The most distinctive residue of this site is a leucine, the second of a Gly-Leu-Leu stretch in a loop of the small ribosomal subunit protein uS4. It offers a greasy foothold on a surface otherwise crowded with arginine and lysine. The target sequence, which may be one domain of the protein, was: MARNTQSIVKQSRREGYALHPKAHKALVKRTSPPGQQTSGRRSRPSQYALQLREKQKVKRLYGLLEKQFSKLMKEATASKDQSGTVLLEFLERRVDNVVYRAGLAPSRQGARQLVTHGHFTLNGRRIDIPSQRVSIGDNLLVRDKSKKSFYFKNIDQTSPPPSSIPSWIKPNRKSLSITITALPSRDDSEADIKDQLIVEYYSR

The binder was a 71-residue minibinder, and its starting sequence was: QEYESIEEFIKAFEKAFQKLFKLILSYYHHENHDDDDDDDYYYYKSFVEDVEMTLDQMQDVLEELFAYLHD

The two are predicted to dock like this:
């Protein structure tokens, strides 16, 4: 019984080829179909994309430059507390945001312009820096010169009273003043902000 | 809204660029008028801030494009 060694090798290769189709199908059964995986992937953005989008959302919401936002995040990270919560506190304490939340401007961008143009005093001192943060007991007041402007004379038309104001901010629309009575809590920020994603973005 | 195509990114970038162009053109026209107003300092300050914000928006669009290309 003499067999050609070359013939046996050819037979083994062809038997291996015939078995590969079955092994291929079994392998496919163990994994999701490529089309199914692709469709599921379009509904599940990467972690980087989720983190970037949340950072961009919050940065745009408060109207900060990337340099300002990243610096504020670094400061929040240096805190002993949860850095995401501290970041949101710092954002809420900005004078431009406080003017907006108090209803003295219809938007944060409008509030920023009012502050930049020097319309406010903080505890009797004129300020023009929107990023300055308020503390408990602070009093923001529209300057007497600015109270005579068309904008502030007509405040109920130019910046209608908001439907709600956070409890830590106490505005007086008659005197055009704002008193800070507490620090903001997490509940004073937009509920849908996923602050942990922002922390993760800057931890990369 | 999240970007779903390259065309959406192009439109977003074009919008930001047109905003920047309009800002610069408005500043040029302001400089070329006779201006007796003490508000020139605040006009300049507002212009610089608006340009910086618009450039940052353009960078944000580019970062979002980069994230889209790597997804």
């Amino acid at each position: 019984m003499a067999r050609n060694t070359q013939s046996i090798v050819k037979q083994s290769r062809r038997e291996g080829y015939a078995l590969h189709p079955k092994a291929h199908k079994a392998l496919v059964k163990r994994t999701s179909p490529p089309g199914q995986q692709t469709s599921g992937r379009r509904s599940r953005p990467s972690q980087y994309a989720l983190q970037l989008r949340e950072k961009q959302k919050v940065k745009r919401l408060y109207g900060l430059l990337e340099k300002q936002f990243s610096k504020l995040m670094k400061e929040a990270t240096a805190s002993k507390d949860q850095s995401g919560t501290v970041l949101l506190e710092f954002l809420e304490r900005r004078v431009d945001n406080v003017v907006y939340r108090a209803g003295l401007a219809p938007s944060r961008q409008g509030a920023r312009q009012l502050v930049t143009h020097g319309h406010f005093t903080l505890n009797g001192r004129r300020i023009d820096i929107p990023s300055q943060r308020v503390s408990i007991g602070d009093n923001l007041l529209v300057r007497d010169k600015s109270k005579k402007s068309f904008y502030f004379k007509n405040i109920d038309q130019t910046s209608p009273p908001p439907s709600s104001i956070p409890s830590w901010i106490k505005p007086n629309r008659k005197s055009l003043s704002i008193t800070i009575t507490a620090l903001p809590s997490r509940d004073d920020s937009e509920a849908d902000i996923k602050d942990q994603l922002i922390v993760e973005y800057y931890s990369r | 809204q999240e970007y779903e195509s390259i065309e959406e990114f192009i439109k977003a970038f074009e919008k930001a660029f047109q905003k920047l162009f309009k800002l610069i053109l408005s500043y040029y026209h302001h400089e070329n008028h006779d201006d007796d107003d003490d508000d020139d300092y605040y006009y300049y300050k507002s212009f610089v801030e608006d340009v910086e914000m618009t450039l940052d928006q353009m960078q944000d669009v580019l970062e979002e494009l980069f994230a889209y290309l790597h997804d």

All structures and binding outcomes reported here were computed from modeled complexes of the two chains; nothing was measured. The leucine in question is target Leu65. In the starting model, the binder's long second helix ran past it, with binder Glu52, Met53 and Asp56 all packed against it. Further along that helix, binder Asp60, Glu63 and Glu64 formed salt bridges with target Lys55, Lys59 and Arg60. Binder Tyr42 and Lys45 lay near target His117 and Asp128, and the binder's two ends reached target Arg53 and Ser46. Each candidate below was compared with the working design, meaning the best design up to that point.

Per the predictions, Glu2→Tyr/Asp60→Ile/Glu63→Lys/Ala67→Ser appeared to compromise binding. In the starting design, binder Glu2 packed on target Arg53 and formed a salt bridge with it. Asp60 bridged target Lys59 and Arg60 and hydrogen-bonded to Gln56, Glu63 bridged Lys55 while packing on Leu52, and Ala67 rested on Tyr48. The model did not place the mutated binder reliably, so its new contacts are unknown. A plausible reason is charge: three acids were lost beside a basic surface, and one became a lysine where the target already had Lys55. The four mutations were not separated, and the starting design remained the working design.

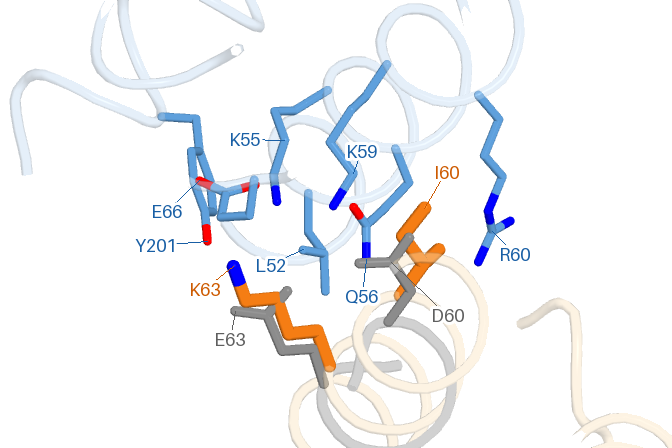
Close-up of Asp60→Ile and Glu63→Lys near target Leu52, Lys55, Gln56, Lys59, Arg60 and Glu66, with the old side chains gray, the new ones orange and the target's residues blue. Throughout, dashed lines are the polar contacts of just the one model drawn; the text goes by what most predictions agree on, which may be fewer bonds.

With Ser46→Asp/Glu49→Tyr, the predicted association of the binder with the target seemed to improve by a large margin. Both positions lie on the second helix. Ser46 had only grazed target His117, whereas Asp46 hydrogen-bonded to Gln113 and His117 and packed on the histidine. Glu49 had lightly touched Arg112 and Thr116; the side chain of Tyr49 packed on Arg112 and hydrogen-bonded to the backbone of Gly63. The pose shifted, and binder Tyr42 exchanged its hydrogen bond to Arg126 for one to the backbone of His117, while Lys45 lost its packing on Thr116. The likely gain was that two side chains with marginal contacts gave way to two that could both pack and hydrogen-bond, although their shares cannot be told apart. Both mutations were carried into the working design.

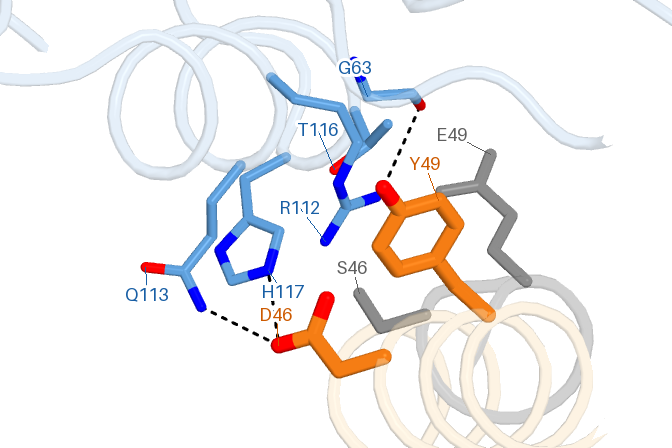
Close-up of Ser46→Asp and Glu49→Tyr near target Gly63, Arg112, Gln113, Thr116 and His117.

Computed for Glu4→Val/Glu52→Asp: weaker binding to the target. Glu4, in the N-terminal loop, had no steady partner in the working design, and Val4 did little more than brush target Arg53. On the second helix, Asp52 kept the packing on Leu65 that Glu52 had provided. Elsewhere, binder Asp46 gained a salt bridge with Arg112 but lost its hydrogen bond to Gln113, and Glu63 lost its salt bridge with Lys55. These mixed changes do not clearly explain the decline. The working design was left unchanged.

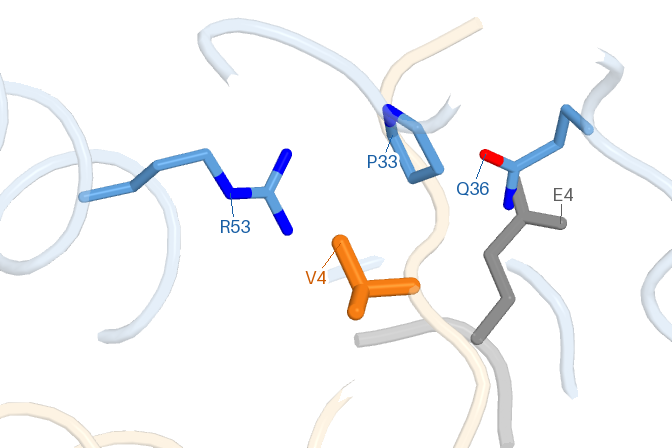
Close-up of Glu4→Val near target Pro33, Gln36 and Arg53.

Entry for the Phe21→Glu/Glu64→Leu candidate. Computed verdict: an improved binder. Position 21, on the first helix, had no steady target contact before or after the mutation. Position 64, on the second helix, did. Glu64 had packed on target Leu52, and Leu64 packed on both Leu52 and Gln56. A nonpolar side chain probably suited Leu52 better than a charged one, but the pair was tested together, so a contribution from Phe21→Glu cannot be excluded. Both mutations entered the working design.

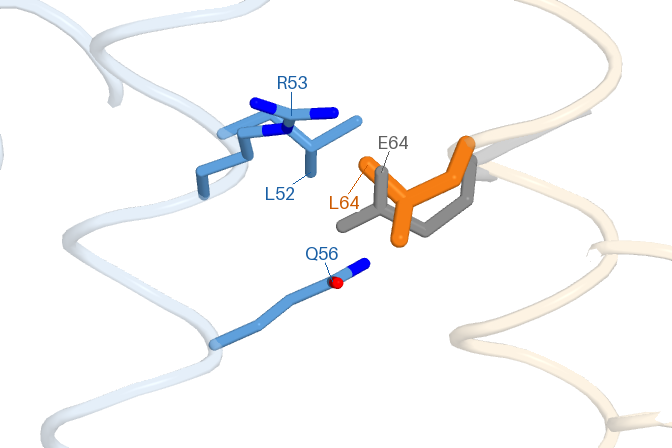
Close-up of Glu64→Leu near target Leu52, Arg53 and Gln56.

Per the predictions, Glu52→Asn/Asp60→Asn appeared to compromise binding. Asn52 still packed on target Leu65, much as Glu52 had. The larger change was at position 60. Asp60 had formed salt bridges with Lys59 and Arg60, packed on Gln56 and hydrogen-bonded to it through its own backbone; Asn60 retained only the packing. The mutation also removed a negative charge that had sat close to target Glu66, but that relief did not bring a predicted gain. The lost salt bridges are the likeliest reason, since asparagine is neutral. Neither mutation was kept.

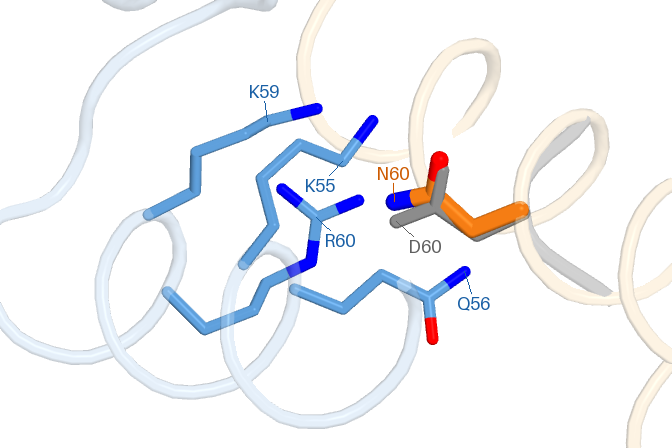
Close-up of Asp60→Asn near target Lys55, Gln56, Lys59 and Arg60.

With Glu2→Gln/Met53→Gln/Glu63→Ile/Leu64→Val, the predicted association with the target seemed to deteriorate sharply. In the working design, Met53 packed on target Gly63, Leu64 and Leu65, Glu63 bridged Lys55, and Leu64 of the binder covered Leu52 and Gln56. Glu2 made only a passing contact with Arg42. The model gave no dependable placement for the mutated binder, so what replaced these contacts is unknown. One plausible factor is polarity, as glutamine is a poorer match than methionine for a leucine-rich loop. With four mutations made at once, this remains a suggestion. The working design stood.

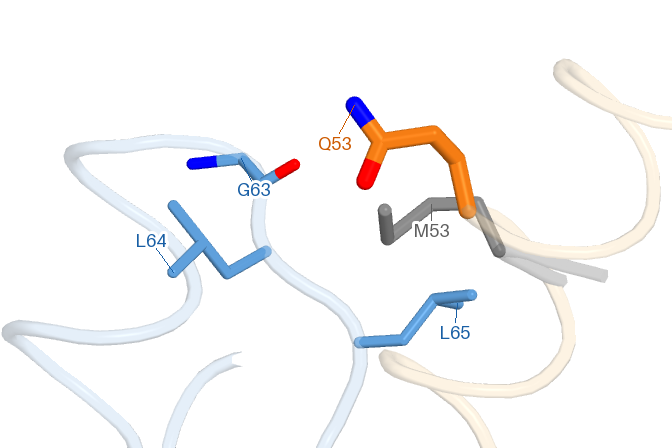
Close-up of Met53→Gln near target Gly63, Leu64 and Leu65.

Computed for Gln1→Glu/Tyr44→Lys: essentially unaltered binding to the target. Gln1, at the binder's N-terminus, had lightly touched target Arg42, Ser43, Pro45 and Arg53, and Glu1 held none of them steadily. Position 44, on the second helix, had no steady target contact with either residue. The near-neutral result fits the lack of any firm contact to lose. The mutations were not carried forward.

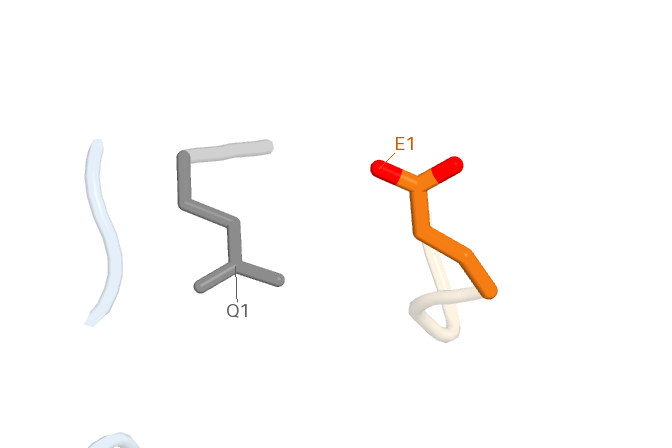
Close-up of Gln1→Glu, with no target residue close enough to be drawn.

Entry for the Asp50→Ile/Tyr68→Trp candidate. Computed verdict: a severely impaired binder. Both residues had been peripheral, Asp50 grazing target Gln109 and Tyr68 grazing Arg41, and neither replacement made a steady contact. The pose shifted, however. Binder Tyr42 gained a hydrogen bond to Arg126, while Met53 lost its packing on Gly63 and Leu64. That lost packing may have contributed, but the contacts do not fully account for so large a drop. The working design was retained.

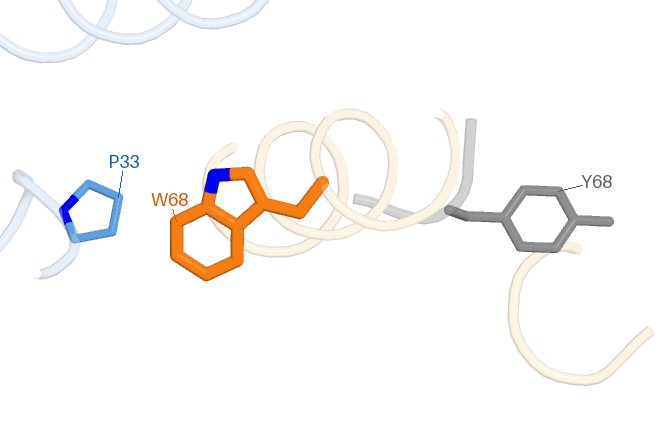
Close-up of Tyr68→Trp near target Pro33.

Per the predictions, Asp50→Thr/Asp56→Tyr appeared to compromise binding severely. Asp50 had only brushed target Gln109. Asp56, by contrast, sat in the middle of the interface, where it bridged Lys59, packed on Leu65 and hydrogen-bonded to the backbone of Glu66. No trustworthy placement of the mutated binder emerged, so the contacts of Tyr56 are unknown. Tyrosine is larger and lacks the negative charge that paired with Lys59, which may be why the change was poorly tolerated, although Asp50→Thr was present too. Both mutations were dropped.

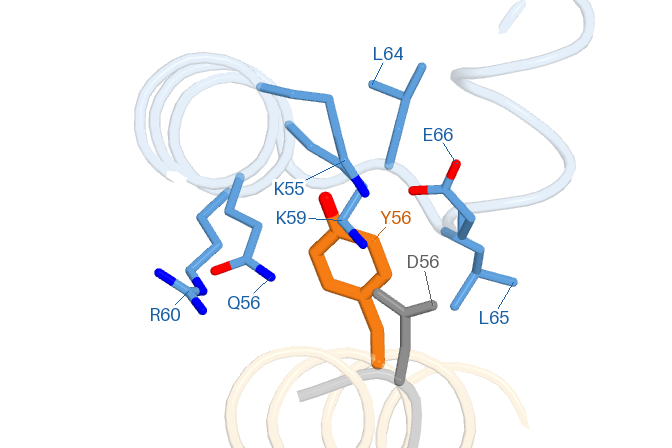
Close-up of Asp56→Tyr near target Lys55, Gln56, Lys59, Arg60, Leu64, Leu65 and Glu66.

With Ile6→Val/Phe13→Tyr/Ala16→Leu/Asp71→Glu, the predicted association with the target seemed to improve. Positions 6, 13 and 16 are on the first helix, and none had a steady target contact before or after. At the C-terminus, Asp71 had hydrogen-bonded to target Ser46, while Glu71 packed on neighboring Pro45 instead. One contact was thus exchanged for another, which does not explain the gain, and the model does not show which mutation was responsible. All four were adopted into the working design.

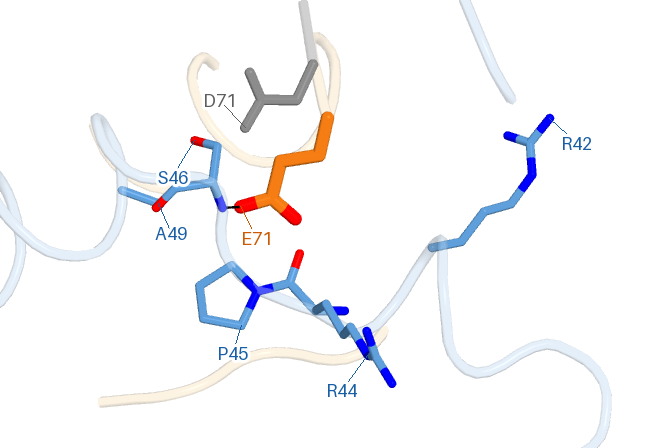
Close-up of Asp71→Glu near target Arg42, Arg44, Pro45, Ser46 and Ala49.

Computed for Glu2→Met/Tyr49→Met/Leu64→Glu/Glu71→Asp: weaker binding to the target. Glu2 had made light contact with target Arg14 and Arg53, and Met2 packed on Pro45. Met49 kept the packing on Arg112 but lost Tyr49's hydrogen bond to the backbone of Gly63. Glu64 still packed on Leu52 and gained a salt bridge with Arg60, but it gave up Gln56. Asp71 returned to Ser46, with both packing and a hydrogen bond, in place of Pro45. Binder Asp60 also came close to the like-charged Glu66. The missing tyrosine hydroxyl is one plausible cause, though the four effects were not isolated. The working design did not change.

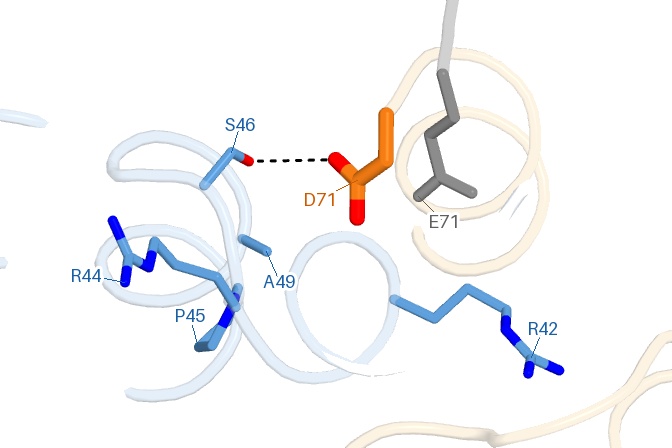
Close-up of Glu71→Asp near target Arg42, Arg44, Pro45, Ser46 and Ala49.

Entry for the Gln1→Ser/Glu52→Asp candidate. Computed verdict: a roughly equivalent binder. Gln1 had grazed target Arg53, and Ser1 had no steady contact. Asp52 packed on Leu65 as Glu52 had, and binder Val6 gained packing on target Val28. The result is consistent with aspartate and glutamate being similar acids at position 52. Neither mutation was carried forward.

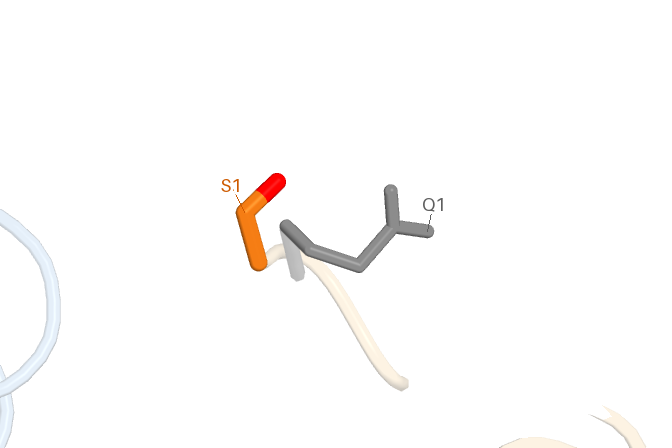
Close-up of Gln1→Ser, with no target residue close enough to be drawn.

Per the predictions, Met53→Phe/Asp56→Phe appeared to compromise binding severely. Met53 had packed on target Gly63, Leu64 and Leu65, and Asp56 had combined its salt bridge to Lys59 with packing on Leu65 and a hydrogen bond to the backbone of Glu66. The mutated binder could not be placed with confidence. Phenylalanine has no charge with which to replace the Asp56 salt bridge, a likely part of the loss, but the effect of Met53→Phe was not separated from it. The working design was kept.

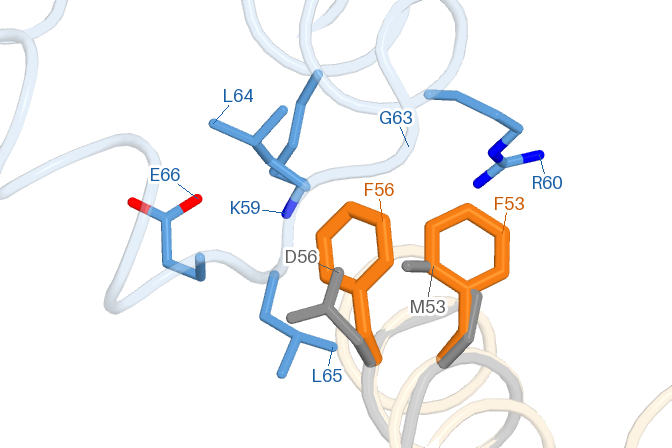
Close-up of Met53→Phe and Asp56→Phe near target Lys59, Arg60, Gly63, Leu64, Leu65 and Glu66.

With Glu2→Gln/Glu4→Gln/Glu52→Arg/Leu64→Asp, the predicted association with the target seemed to deteriorate. Gln2 improved on Glu2's light touch by packing on target Arg53 and hydrogen-bonding to it. Gln4, however, lost the packing and salt bridge that Glu4 had made with Arg14. Arg52 still packed on Leu65. Asp64 only skimmed Leu52 and Gln56, where Leu64 had packed on both, and Asp60 again approached Glu66. The short, charged Asp64 probably suited Leu52 less well than leucine did, though its share of the loss is uncertain. None of the four was retained.

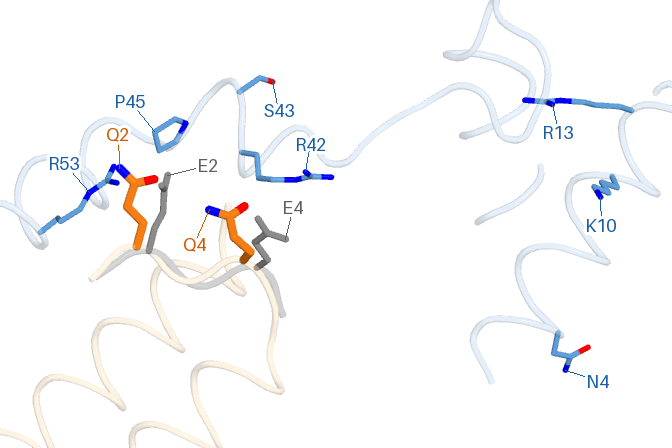
Close-up of Glu2→Gln and Glu4→Gln near target Arg13, Arg42, Ser43, Pro45 and Arg53.

Computed for Glu2→Tyr/Ala67→Val: essentially unaltered binding to the target. Tyr2 packed on target Arg53, which Glu2 had only grazed. Val67, near the end of the second helix, packed on Tyr48 as Ala67 had and reached Ala49 as well. Both positions therefore gained contact without a predicted benefit, and the contacts do not show why. The working design was unchanged.

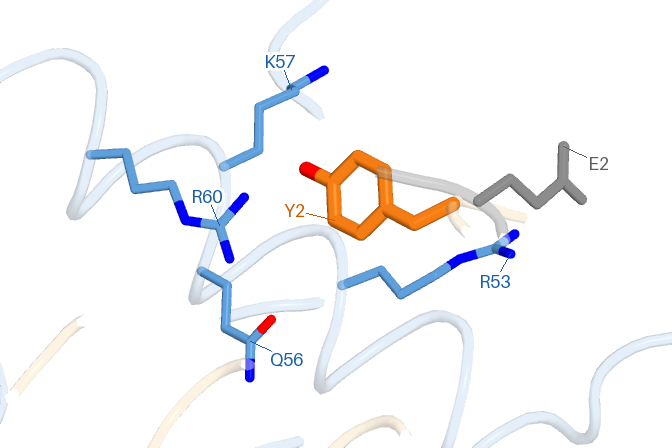
Close-up of Glu2→Tyr near target Arg53, Gln56, Lys57 and Arg60.

Entry for the Tyr3→Lys/Asp46→Leu/Met53→Phe/Tyr68→Gln candidate. Computed verdict: a severely impaired binder. The binder adopted a different pose. Leu46 packed on target Gln113, Thr116 and His117 but lost the hydrogen bonds Asp46 had made to Gln113 and His117. Phe53 kept Gly63, Leu64 and Leu65 and added Arg60. Lys3 made no steady contact, and Gln68 merely brushed Arg53. Leucine's side chain cannot hydrogen-bond, so the loss at position 46 may have mattered, but the four mutations cannot be ranked. None was carried forward.

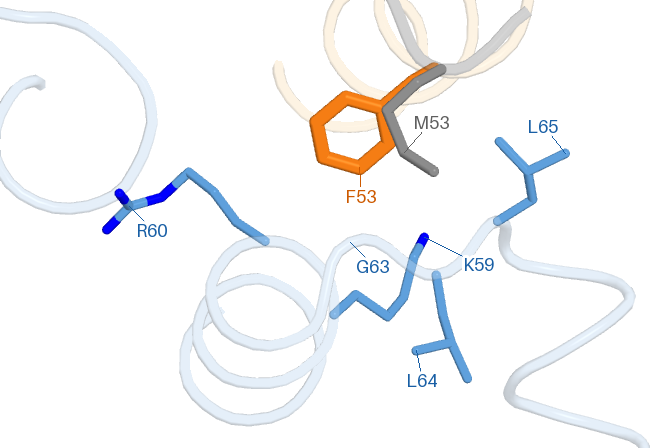
Close-up of Met53→Phe near target Lys59, Arg60, Gly63, Leu64 and Leu65.

Per the predictions, Glu4→Pro/Glu8→Asp/Glu52→Asp/Glu71→Asp appeared to be nearly neutral. Pro4 lost the salt bridge with target Arg14 and only grazed Arg42. Position 8 had no steady contact with either acid, and Asp52 still packed on Leu65. Asp71 left Pro45 and hydrogen-bonded to Ser46, including its backbone. Binder Tyr3 gained packing on Ser43, Arg44 and Pro45, while Glu63 lost both Leu52 and Lys55, and Leu64 lost Gln56. These gains and losses may have offset one another. The working design stayed as it was.

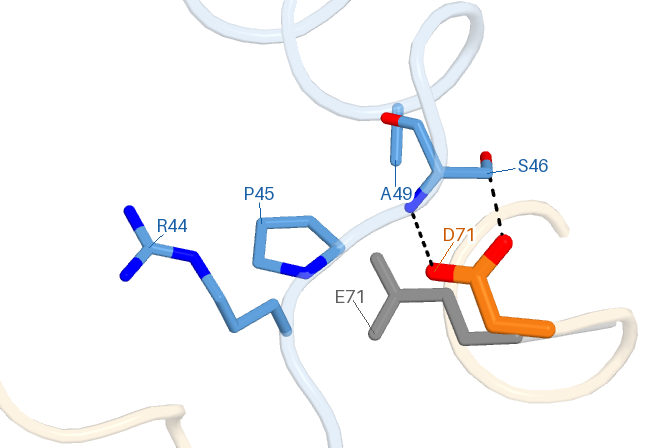
Close-up of Glu71→Asp near target Arg44, Pro45, Ser46 and Ala49.

The best design overall was therefore the one reached with Ile6→Val/Phe13→Tyr/Ala16→Leu/Asp71→Glu, which also carried Ser46→Asp, Glu49→Tyr, Phe21→Glu and Glu64→Leu. It was predicted to bind far better than the starting design, and its modeled interface was confident. Its sequence was: QEYESVEEFIKAYEKLFQKLEKLILSYYHHENHDDDDDDDYYYYKDFVYDVEMTLDQMQDVLELLFAYLHE

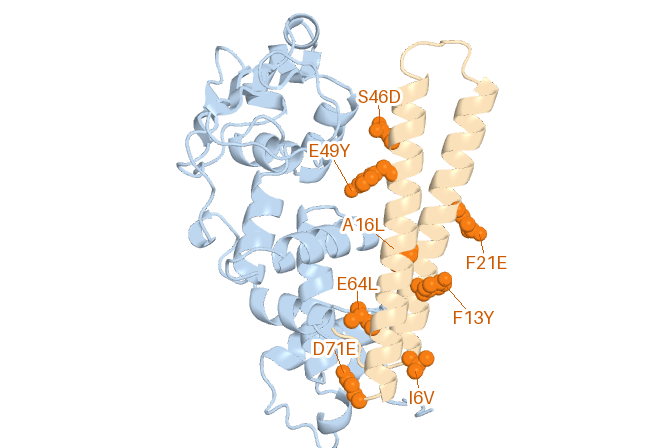
The whole final complex, with the target in pale blue, the binder in pale orange and the side chains that differ from the start shown as orange spheres.

Taken together, the predictions favored a binder whose second helix matched a mixed basic and nonpolar surface. Around target Leu65, they favored methionine at binder position 53 and aspartate at 56; glutamine or phenylalanine at 53, and tyrosine or phenylalanine at 56, appeared only in candidates that fared far worse, always alongside other mutations. Aspartate was also favored at 60, facing Lys59 and Arg60, since both neutral replacements accompanied losses. Near Gln113 and His117, position 46 seemed to want an acid that can hydrogen-bond, and position 49 a tyrosine that can pack on Arg112 and reach the Gly63 backbone. Leucine was favored at 64, against Leu52 and Gln56, over valine, aspartate or glutamate. Glutamate at 63 is a reasonable choice opposite Lys55, but its salt bridge was once lost without a predicted penalty. The periphery was more forgiving: aspartate served about as well as glutamate at 52 in two near-neutral candidates, and changes at 1, 2, 4, 67 and 71 were each tolerated in at least one combination. What to avoid, on this evidence, is removing the acids that face the target's lysines and arginines, or placing polar or charged side chains against its leucines where a nonpolar one already packs. Because nearly every lesson comes from combined mutations, each is best treated as a hypothesis to test one position at a time.